The target is a bacterial PhoU domain-containing protein.

Target sequence: MDPVTLETTIKVHLKEIRERLDHAASIARAAQTCAHTGDIEKGVEIALDIEQLIYEVNTLLNAASLVNRISKT

Starting nanobody, numbered sequentially rather than by an antibody scheme: QVQLVESGGALVQPGGSLRLSCAASGFTVSSHNVRWYRQAPGKEREWVATIRFLEGRTAYEDSVKGRFTISRDDARNTVYLQMNSLKPEDTAVYYCAKLVYDPATKEVYFSWGQGTQVTVSS

The predicted pose of the binder on its target:
Amino acid sequence: MDPVTLETTIKVHLKEIRERLDHAASIARAAQTCAHTGDIEKGVEIALDIEQLIYEVNTLLNAASLVNRISKT
Amino acid sequence: QVQLVESGGALVQPGGSLRLSCAASGFTVSSHNVRWYRQAPGKEREWVATIRFLEGRTAYEDSVKGRFTISRDDARNTVYLQMNSLKPEDTAVYYCAKLVYDPATKEVYFSWGQGTQVTVSS
Repeated sequence: MDPVTLETTIKVHLKEIRERLDHAASIARAAQTCAHTGDIEKGVEIALDIEQLIYEVNTLLNAASLVNRISKT
Repeated sequence: QVQLVESGGALVQPGGSLRLSCAASGFTVSSHNVRWYRQAPGKEREWVATIRFLEGRTAYEDSVKGRFTISRDDARNTVYLQMNSLKPEDTAVYYCAKLVYDPATKEVYFSWGQGTQVTVSS
């Protein structure tokens, strides 16, 4: 794989990570607002949507790390 | 577009059973958390049950545990709520819901179906 393709792939992975973390932060704010207004159970229930995003971020981190190691060879 | 269409609501006697359906389009039910909420007359909408994308794990509000079961059929892209041992206090409009994210505004909101009426009365 040529160096430009490796660089472009890592840039995409990092962008996708940032986007998912922005999404998760928005869910966390909504959940925190629910908890602050006294609806603790609803807040936790909303926050469950963060789980998928964290799973995908971890997957993207592993992928970017692998591509970066390949680029050093 | 995310769309949710509930069906199966009816009038039933106390102790009876009913199965609600939520037909989804614009997303895959096996890849997202899907929820049931209900709204009784004069009350706020309240959470009933969730089926999580991860391993299909389920969670329930305390008053329905052991009586209600949320499930999904991935081939039909449909979520169900099986309601057993129904009580008059279960009378409500039942809504299917999915949390949606708008990346332009960085806001989240629930997308709701139209609801289906369940009435438990002798």

All structures and outcomes here are computed predictions, and none has been checked by experiment.

## Round 1: Position 53

What happens when Phe53→Gln replaces a ring in the binder's CDR2 loop with an amide? The design ranks higher and becomes the template for further mutations.

Both side chains rest against the target's Gln52, and glutamine may be the better match for that polar neighbour. Elsewhere, binder Lys106 settles against target Asp22, while binder Trp47 and Arg52 lose their packing with target Glu41 and Leu48, respectively.

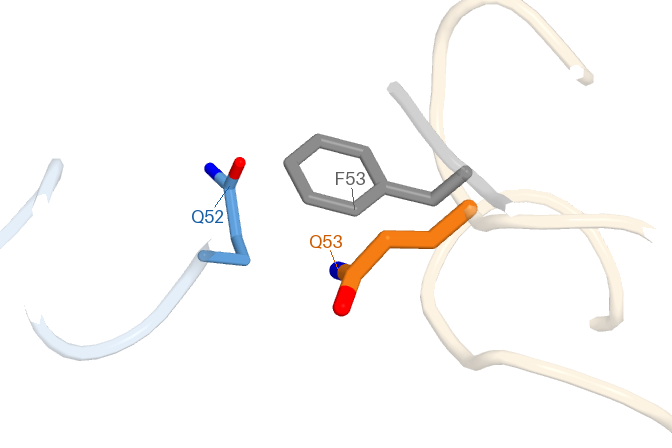
Phe53→Gln beside target Gln52, with the old side chain in gray, the new one in orange and the target in blue. Only one of the repeated predictions is pictured each time, with dashes for its possible hydrogen bonds; a bond that most other predictions lack is treated as absent in the text.

## Round 2: Across two loops

Can the template take Thr50→Ser/Leu54→Ile/Leu99→Asn/Phe110→Tyr? Predicted binding is far weaker, and the set is dropped.

In the template's CDR2, Thr50 hydrogen-bonds to target Glu45 and Leu54 meets target Gln52. In CDR3, Leu99 lies against target Ile27 and Asp49, and Phe110 against target Ile46. The variant cannot be placed reliably on the target. Added polarity beside the isoleucines is a possible cause, but this round cannot separate the mutations.

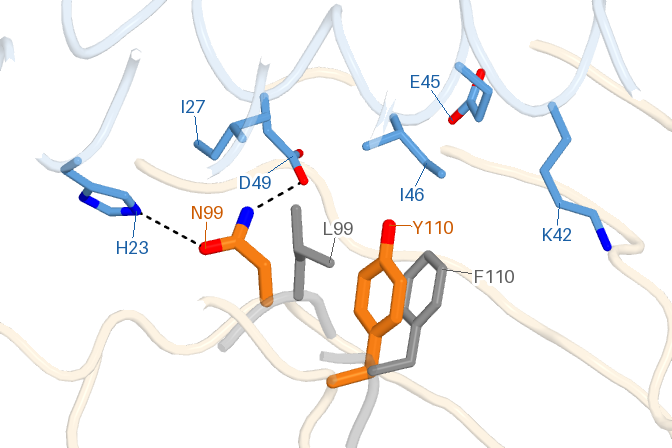
Leu99→Asn/Phe110→Tyr with target His23, Ile27, Lys42, Glu45, Ile46 and Asp49.

## Round 3: An acid at 33

Asn33→Asp, in CDR1, keeps the shape and adds a charge, so how much does it matter? It is predicted to be severely damaging, and the template keeps asparagine.

Binder Asn33 touches and hydrogen-bonds to target Asp49. With aspartate, no dependable binding arrangement emerges, probably because one negative side chain would have to face another.

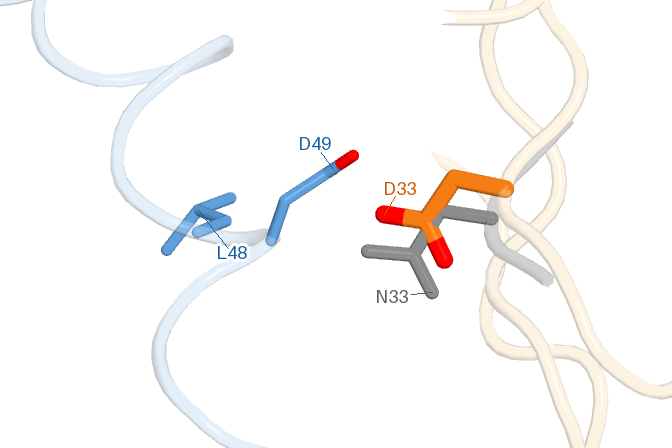
Asn33→Asp near target Leu48 and Asp49.

## Round 4: An amide at 99

What does Leu99→Asn do by itself? It ranks far below the template and is discarded.

The binder's leucine covers target Ile27 and Asp49, whereas the asparagine variant has no clear placement. The side chains are similar in size, which suggests that hydrophobic character is what matters. This mutation could account for round 2, although that does not clear its companions.

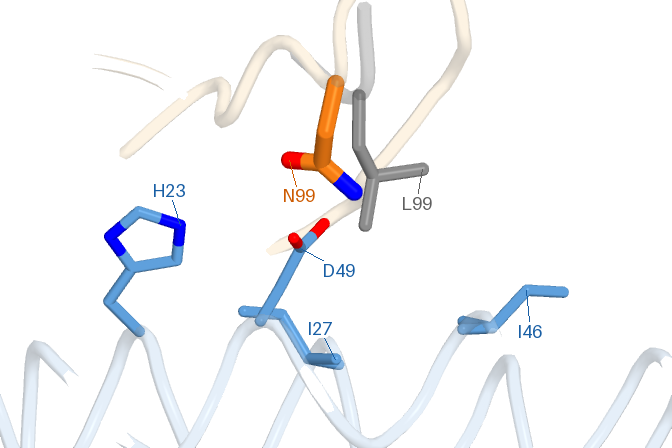
Leu99→Asn among target His23, Ile27, Ile46 and Asp49.

## Round 5: A hydroxyl at 99

Does a smaller polar residue, Leu99→Ser, fare differently? Predicted binding is again much weaker, so leucine stays.

The modelled complex is too uncertain to show what replaces the packing against target Ile27 and Asp49. Serine and asparagine both offer less nonpolar surface than leucine, and Ile27 has no side-chain group to accept their hydrogen bonds, which may explain both results.

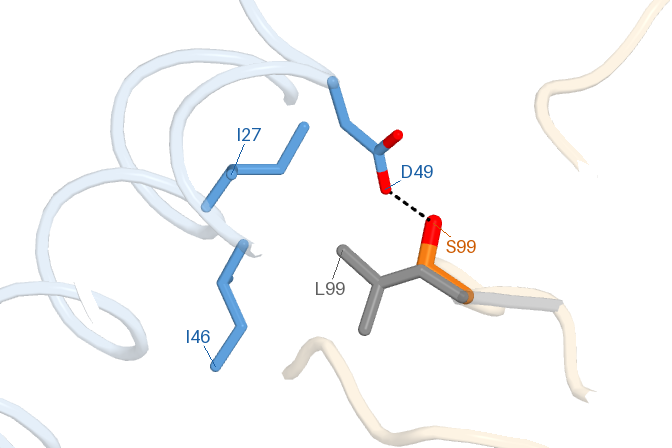
Leu99→Ser with target Ile27, Ile46 and Asp49.

## Round 6: Thr50 and CDR3

How does Thr50→Ser/Tyr101→Phe/Lys106→Ser/Phe110→Asp compare with the template? It ranks far lower, and none of it is kept.

Binder Tyr101 lies against target His23 and Ser26. Binder Lys106 forms a salt bridge with target Asp22, and its backbone hydrogen-bonds to target Ser26 and Arg29. The variant gives no trustworthy contacts to compare. Losing the positive charge could hurt, as could putting an acid beside target Ile46 or altering the hydrogen-bond partner of target Glu45.

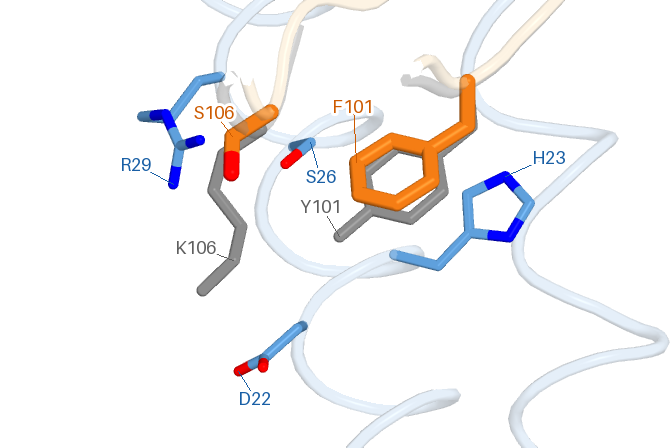
Tyr101→Phe/Lys106→Ser, with the variant laid onto the template's pose, beside target Asp22, His23, Ser26 and Arg29.

## Round 7: Leucine at 101

With Tyr101→Leu, can a branched hydrophobic chain stand in for a ring? The exchange is predicted to be highly damaging, and tyrosine remains.

The binder's ring spans target His23 and Ser26, and with leucine the nanobody finds no convincing position. Hydrophobicity alone seems insufficient: leucine lacks the reach, flat face and hydroxyl of tyrosine.

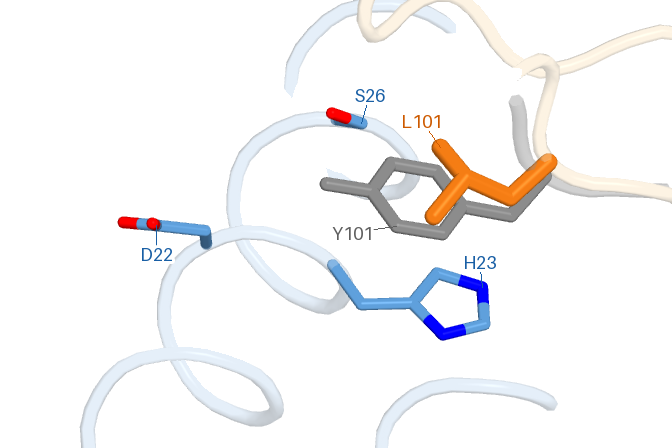
Tyr101→Leu facing target Asp22, His23 and Ser26.

## Round 8: Across three loops

What should we expect from Asn33→Gln/Arg35→Gly/Arg57→Gly/Tyr101→Phe? Predicted binding falls steeply, leaving the template as it is.

Binder Arg35 forms salt bridges with target Glu45 and Asp49, and binder Arg57 with target Glu51. Glycine can supply none of these, a plausible reason why the variant's placement is unresolved. However, the binder residues facing target Asp49 and His23 also change at 33 and 101, so the blame cannot be assigned.

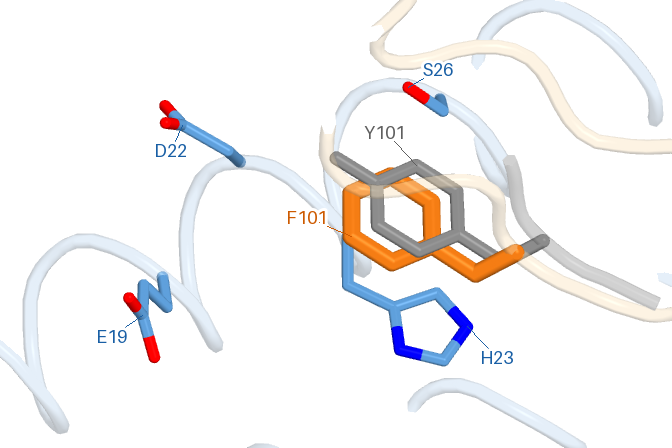
Tyr101→Phe with target Glu19, Asp22, His23 and Ser26.

## Round 9: Isoleucine at 33

Does CDR1 accept a hydrophobic residue, Asn33→Ile? The variant ranks lower and is set aside.

Isoleucine nestles against target Leu48 and Asp49, but gives up asparagine's hydrogen bond to Asp49. The bond between binder Tyr37 and target Glu45 also disappears. The added packing apparently does not repay the cost of a bulky nonpolar group beside a charge.

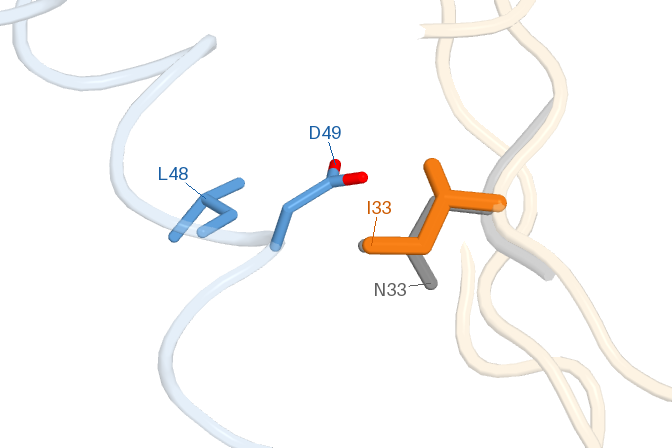
Asn33→Ile beside target Leu48 and Asp49.

## Round 10: An acid at 101

What if Tyr101→Glu brings a negative charge into CDR3? The design drops far down the ranking and is not carried forward.

The ring that lies on target His23 and Ser26 is gone, and no credible complex is found. Repulsion from nearby target Asp22 may contribute, but uncharged leucine also fares badly, so losing tyrosine is the simpler explanation.

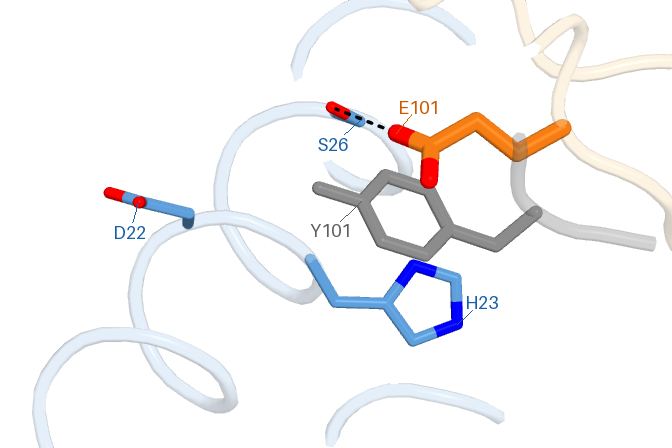
Tyr101→Glu near target Asp22, His23 and Ser26.

## Round 11: Alanine at 33

And if Asn33→Ala trims the side chain to a methyl group? This is predicted to be advantageous, and the variant becomes the template.

Alanine only grazes target Asp49, without the old hydrogen bond. Binder Arg52 shifts, leaving target Glu51 to lie along target Leu48 and engage target Glu45 through a salt bridge and a hydrogen bond to its backbone. Binder Tyr37 loses its bond to Glu45, and binder Leu99 its packing with Asp49.

A small neutral residue may give Arg52 room, avoiding both the bulk of isoleucine and the charge of aspartate. A visible hydrogen bond, then, is not always worth preserving.

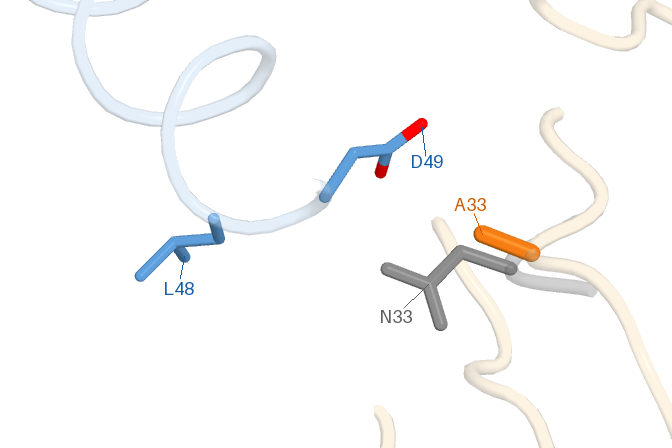
Asn33→Ala with target Leu48 and Asp49.

## Round 12: Polar side chains

How does the new template respond to Ala33→Lys/Leu54→Asp/Leu99→His/Tyr101→Gln? Modelled binding is far weaker, and the set is rejected.

In the template, Ala33 and Leu54 merely brush target Asp49 and Gln52, Leu99 meets target Ile27, and Tyr101 covers target Asp22, His23 and Ser26. Where the variant sits is uncertain. It adds bulk at 33, brings an acid near an acidic surface and replaces residues already found sensitive, so several causes are possible.

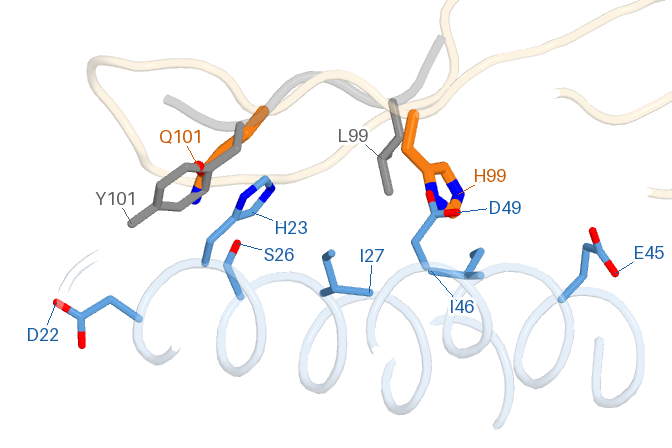
Leu99→His/Tyr101→Gln among target Asp22, His23, Ser26, Ile27, Glu45, Ile46 and Asp49.

## Round 13: Rings and amides

Where does His32→Asn/Gln53→Trp/Leu54→Phe/Glu55→Gln land? It ranks higher, and all four mutations enter the template.

Binder Trp53 keeps the contact with target Gln52 and reaches target Tyr55. Binder Phe54 lies against target Glu51, Gln52 and Tyr55, where leucine only skimmed Gln52, and the backbone of binder Ser31 gains a hydrogen bond to Gln52. Binder position 32 has no lasting contact before or after, while binder position 55 goes from none to a light touch on Glu51.

Broader aromatic packing is a likely benefit, and removing an acid near Glu51 may help too, though no mutation is isolated here.

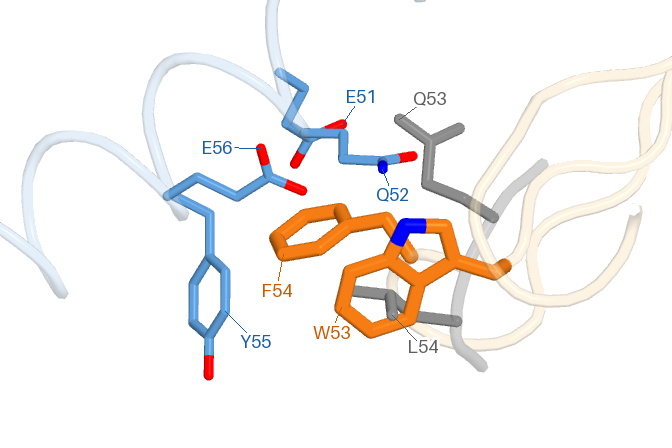
Gln53→Trp/Leu54→Phe, with the old binder laid onto the new pose, beside target Glu51, Gln52, Tyr55 and Glu56.

## Round 14: CDR2 and Phe110

What follows from Arg52→Asn/Phe54→Tyr/Gln55→His/Phe110→Leu? The combination is predicted to be very damaging, so the template stands.

Binder Arg52 forms salt bridges with target Glu45 and Asp49, whereas asparagine scarcely reaches target Leu48 and Glu51. Binder Tyr54 holds target Glu51 and Tyr55 but loses Gln52. Binder His55 and Leu110 make no persistent contact, so the packing of position 110 against target Ile46 is gone.

Binder Leu99 regains target Asp49, but binder Asp62 approaches the like-charged target Glu41. The lost salt bridges and lost packing could both contribute.

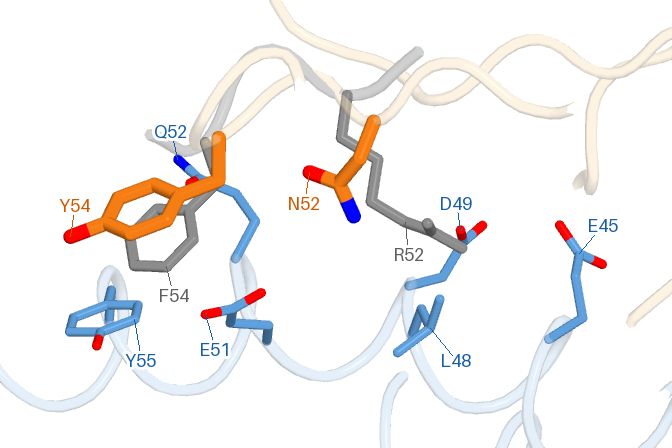
Arg52→Asn/Phe54→Tyr with target Glu45, Leu48, Asp49, Glu51, Gln52 and Tyr55.

## Round 15: Valine at 52

Is a compact hydrophobic residue, Arg52→Val, enough at this position? No: predicted binding is much weaker, and arginine is retained.

Valine still touches target Leu48, but loses the salt bridges to target Glu45 and Asp49 and the hydrogen bond to the Glu45 backbone. Binder Phe54 also slips off target Gln52. New packing by binder Thr50 on Leu48 and binder Leu99 on Asp49 does not compensate, suggesting that arginine's charged tip is its main asset.

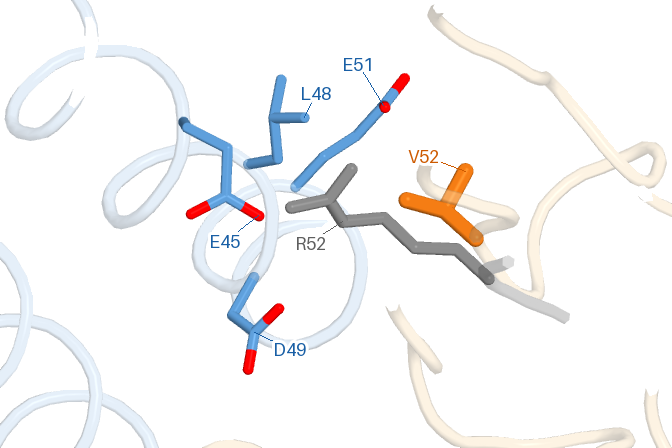
Arg52→Val facing target Glu45, Leu48, Asp49 and Glu51.

## Round 16: Methionine at 101

Can a long, flexible chain do the ring's job in Tyr101→Met? The variant ranks lower and is not adopted.

Methionine preserves the packing against target His23 and Ser26 but not against target Asp22. Its flexibility may let it cover part of the surface that tyrosine occupies, which would explain a milder loss than leucine causes in the earlier template.

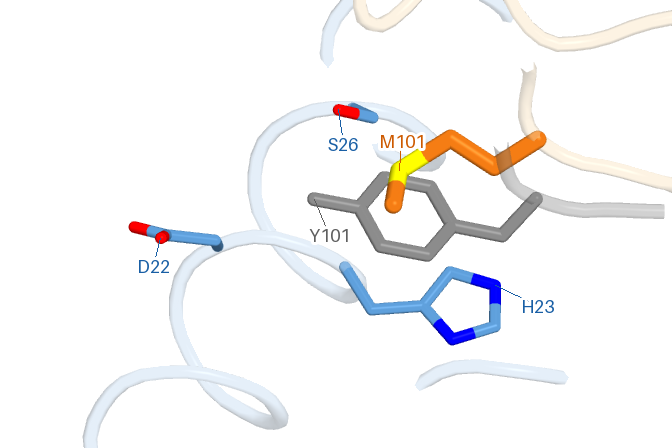
Tyr101→Met beside target Asp22, His23 and Ser26.

## Round 17: Threonine at 101

What about Tyr101→Thr, which offers a hydroxyl on a short side chain? It ranks far lower, so the template keeps tyrosine.

Threonine hydrogen-bonds to target His23 but surrenders the packing across target Asp22, His23 and Ser26. Binder Lys106 loses its salt bridge to Asp22, and binder Ser31 its backbone bond to target Gln52. Although Lys106 moves clear of the like-charged target Arg18 and binder Val108 picks up target Ala30, broad coverage by the ring appears to be worth more.

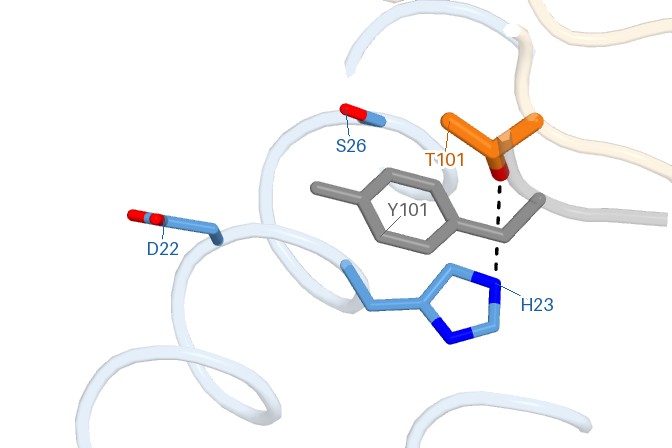
Tyr101→Thr with target Asp22, His23 and Ser26.

## Round 18: Lysine at 57

Does exchanging one positive residue for another in CDR2, Arg57→Lys, make a difference? It is predicted to be tolerated, ranking about level with the template, which stays unchanged.

Either side chain forms a salt bridge with target Glu51, so this contact seems to depend more on charge than on shape.

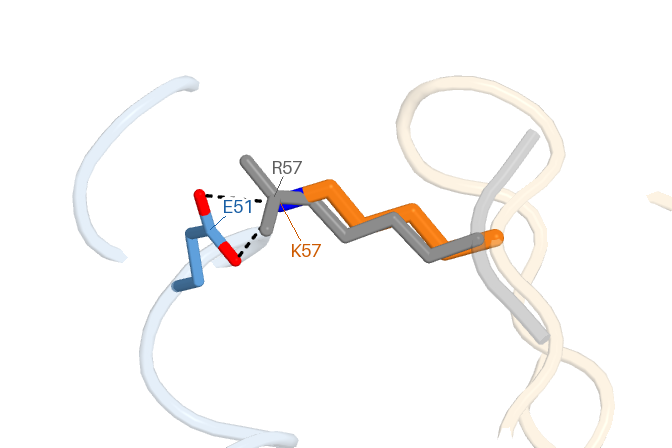
Arg57→Lys beside target Glu51.

## What the target wants

The best design ranks far above the start, carrying His32→Asn/Asn33→Ala/Phe53→Trp/Leu54→Phe/Glu55→Gln. Its interface is predicted with moderate confidence.

Final sequence: QVQLVESGGALVQPGGSLRLSCAASGFTVSSNAVRWYRQAPGKEREWVATIRWFQGRTAYEDSVKGRFTISRDDARNTVYLQMNSLKPEDTAVYYCAKLVYDPATKEVYFSWGQGTQVTVSS

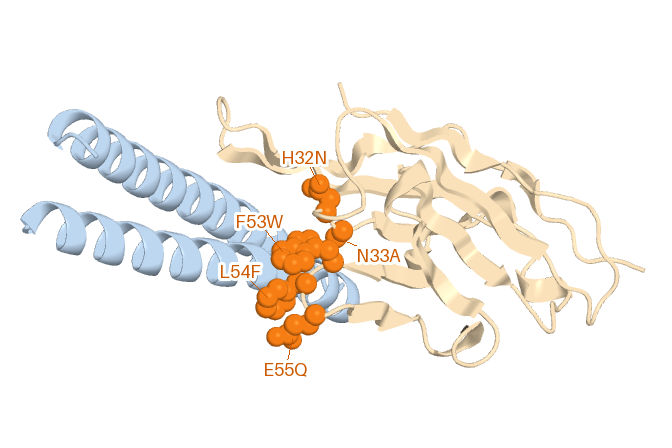
The whole final complex, with the target in pale blue, the binder in pale orange and side chains that differ from the start as orange spheres.

The predictions favor positive side chains facing the target's acidic helical surface: binder Arg35 and Arg52 at target Glu45 and Asp49, and arginine or lysine at binder position 57 for target Glu51. Binder Thr50 and Trp47 also meet Glu45. Beside this cluster, small, neutral alanine is the best residue tried at binder position 33.

Around those charges, they favor aromatic packing. Binder Trp53 and Phe54, introduced as part of a set, cover target Gln52 and Tyr55, and binder Phe110 rests on target Ile46. Binder Tyr101 spans target Asp22, His23 and Ser26 and outranks every replacement tried. Nearby, binder Lys106 pairs with target Asp22, and binder Val108 lies on target Ser26 and Ile27. Leucine is also preferred to asparagine or serine at binder position 99, although it is not among the final design's steady contacts.

On the binder, the predictions argue against an acid or a bulky branched residue at 33, a polar residue at 99, removing the charge at 52 and giving up the ring at 101.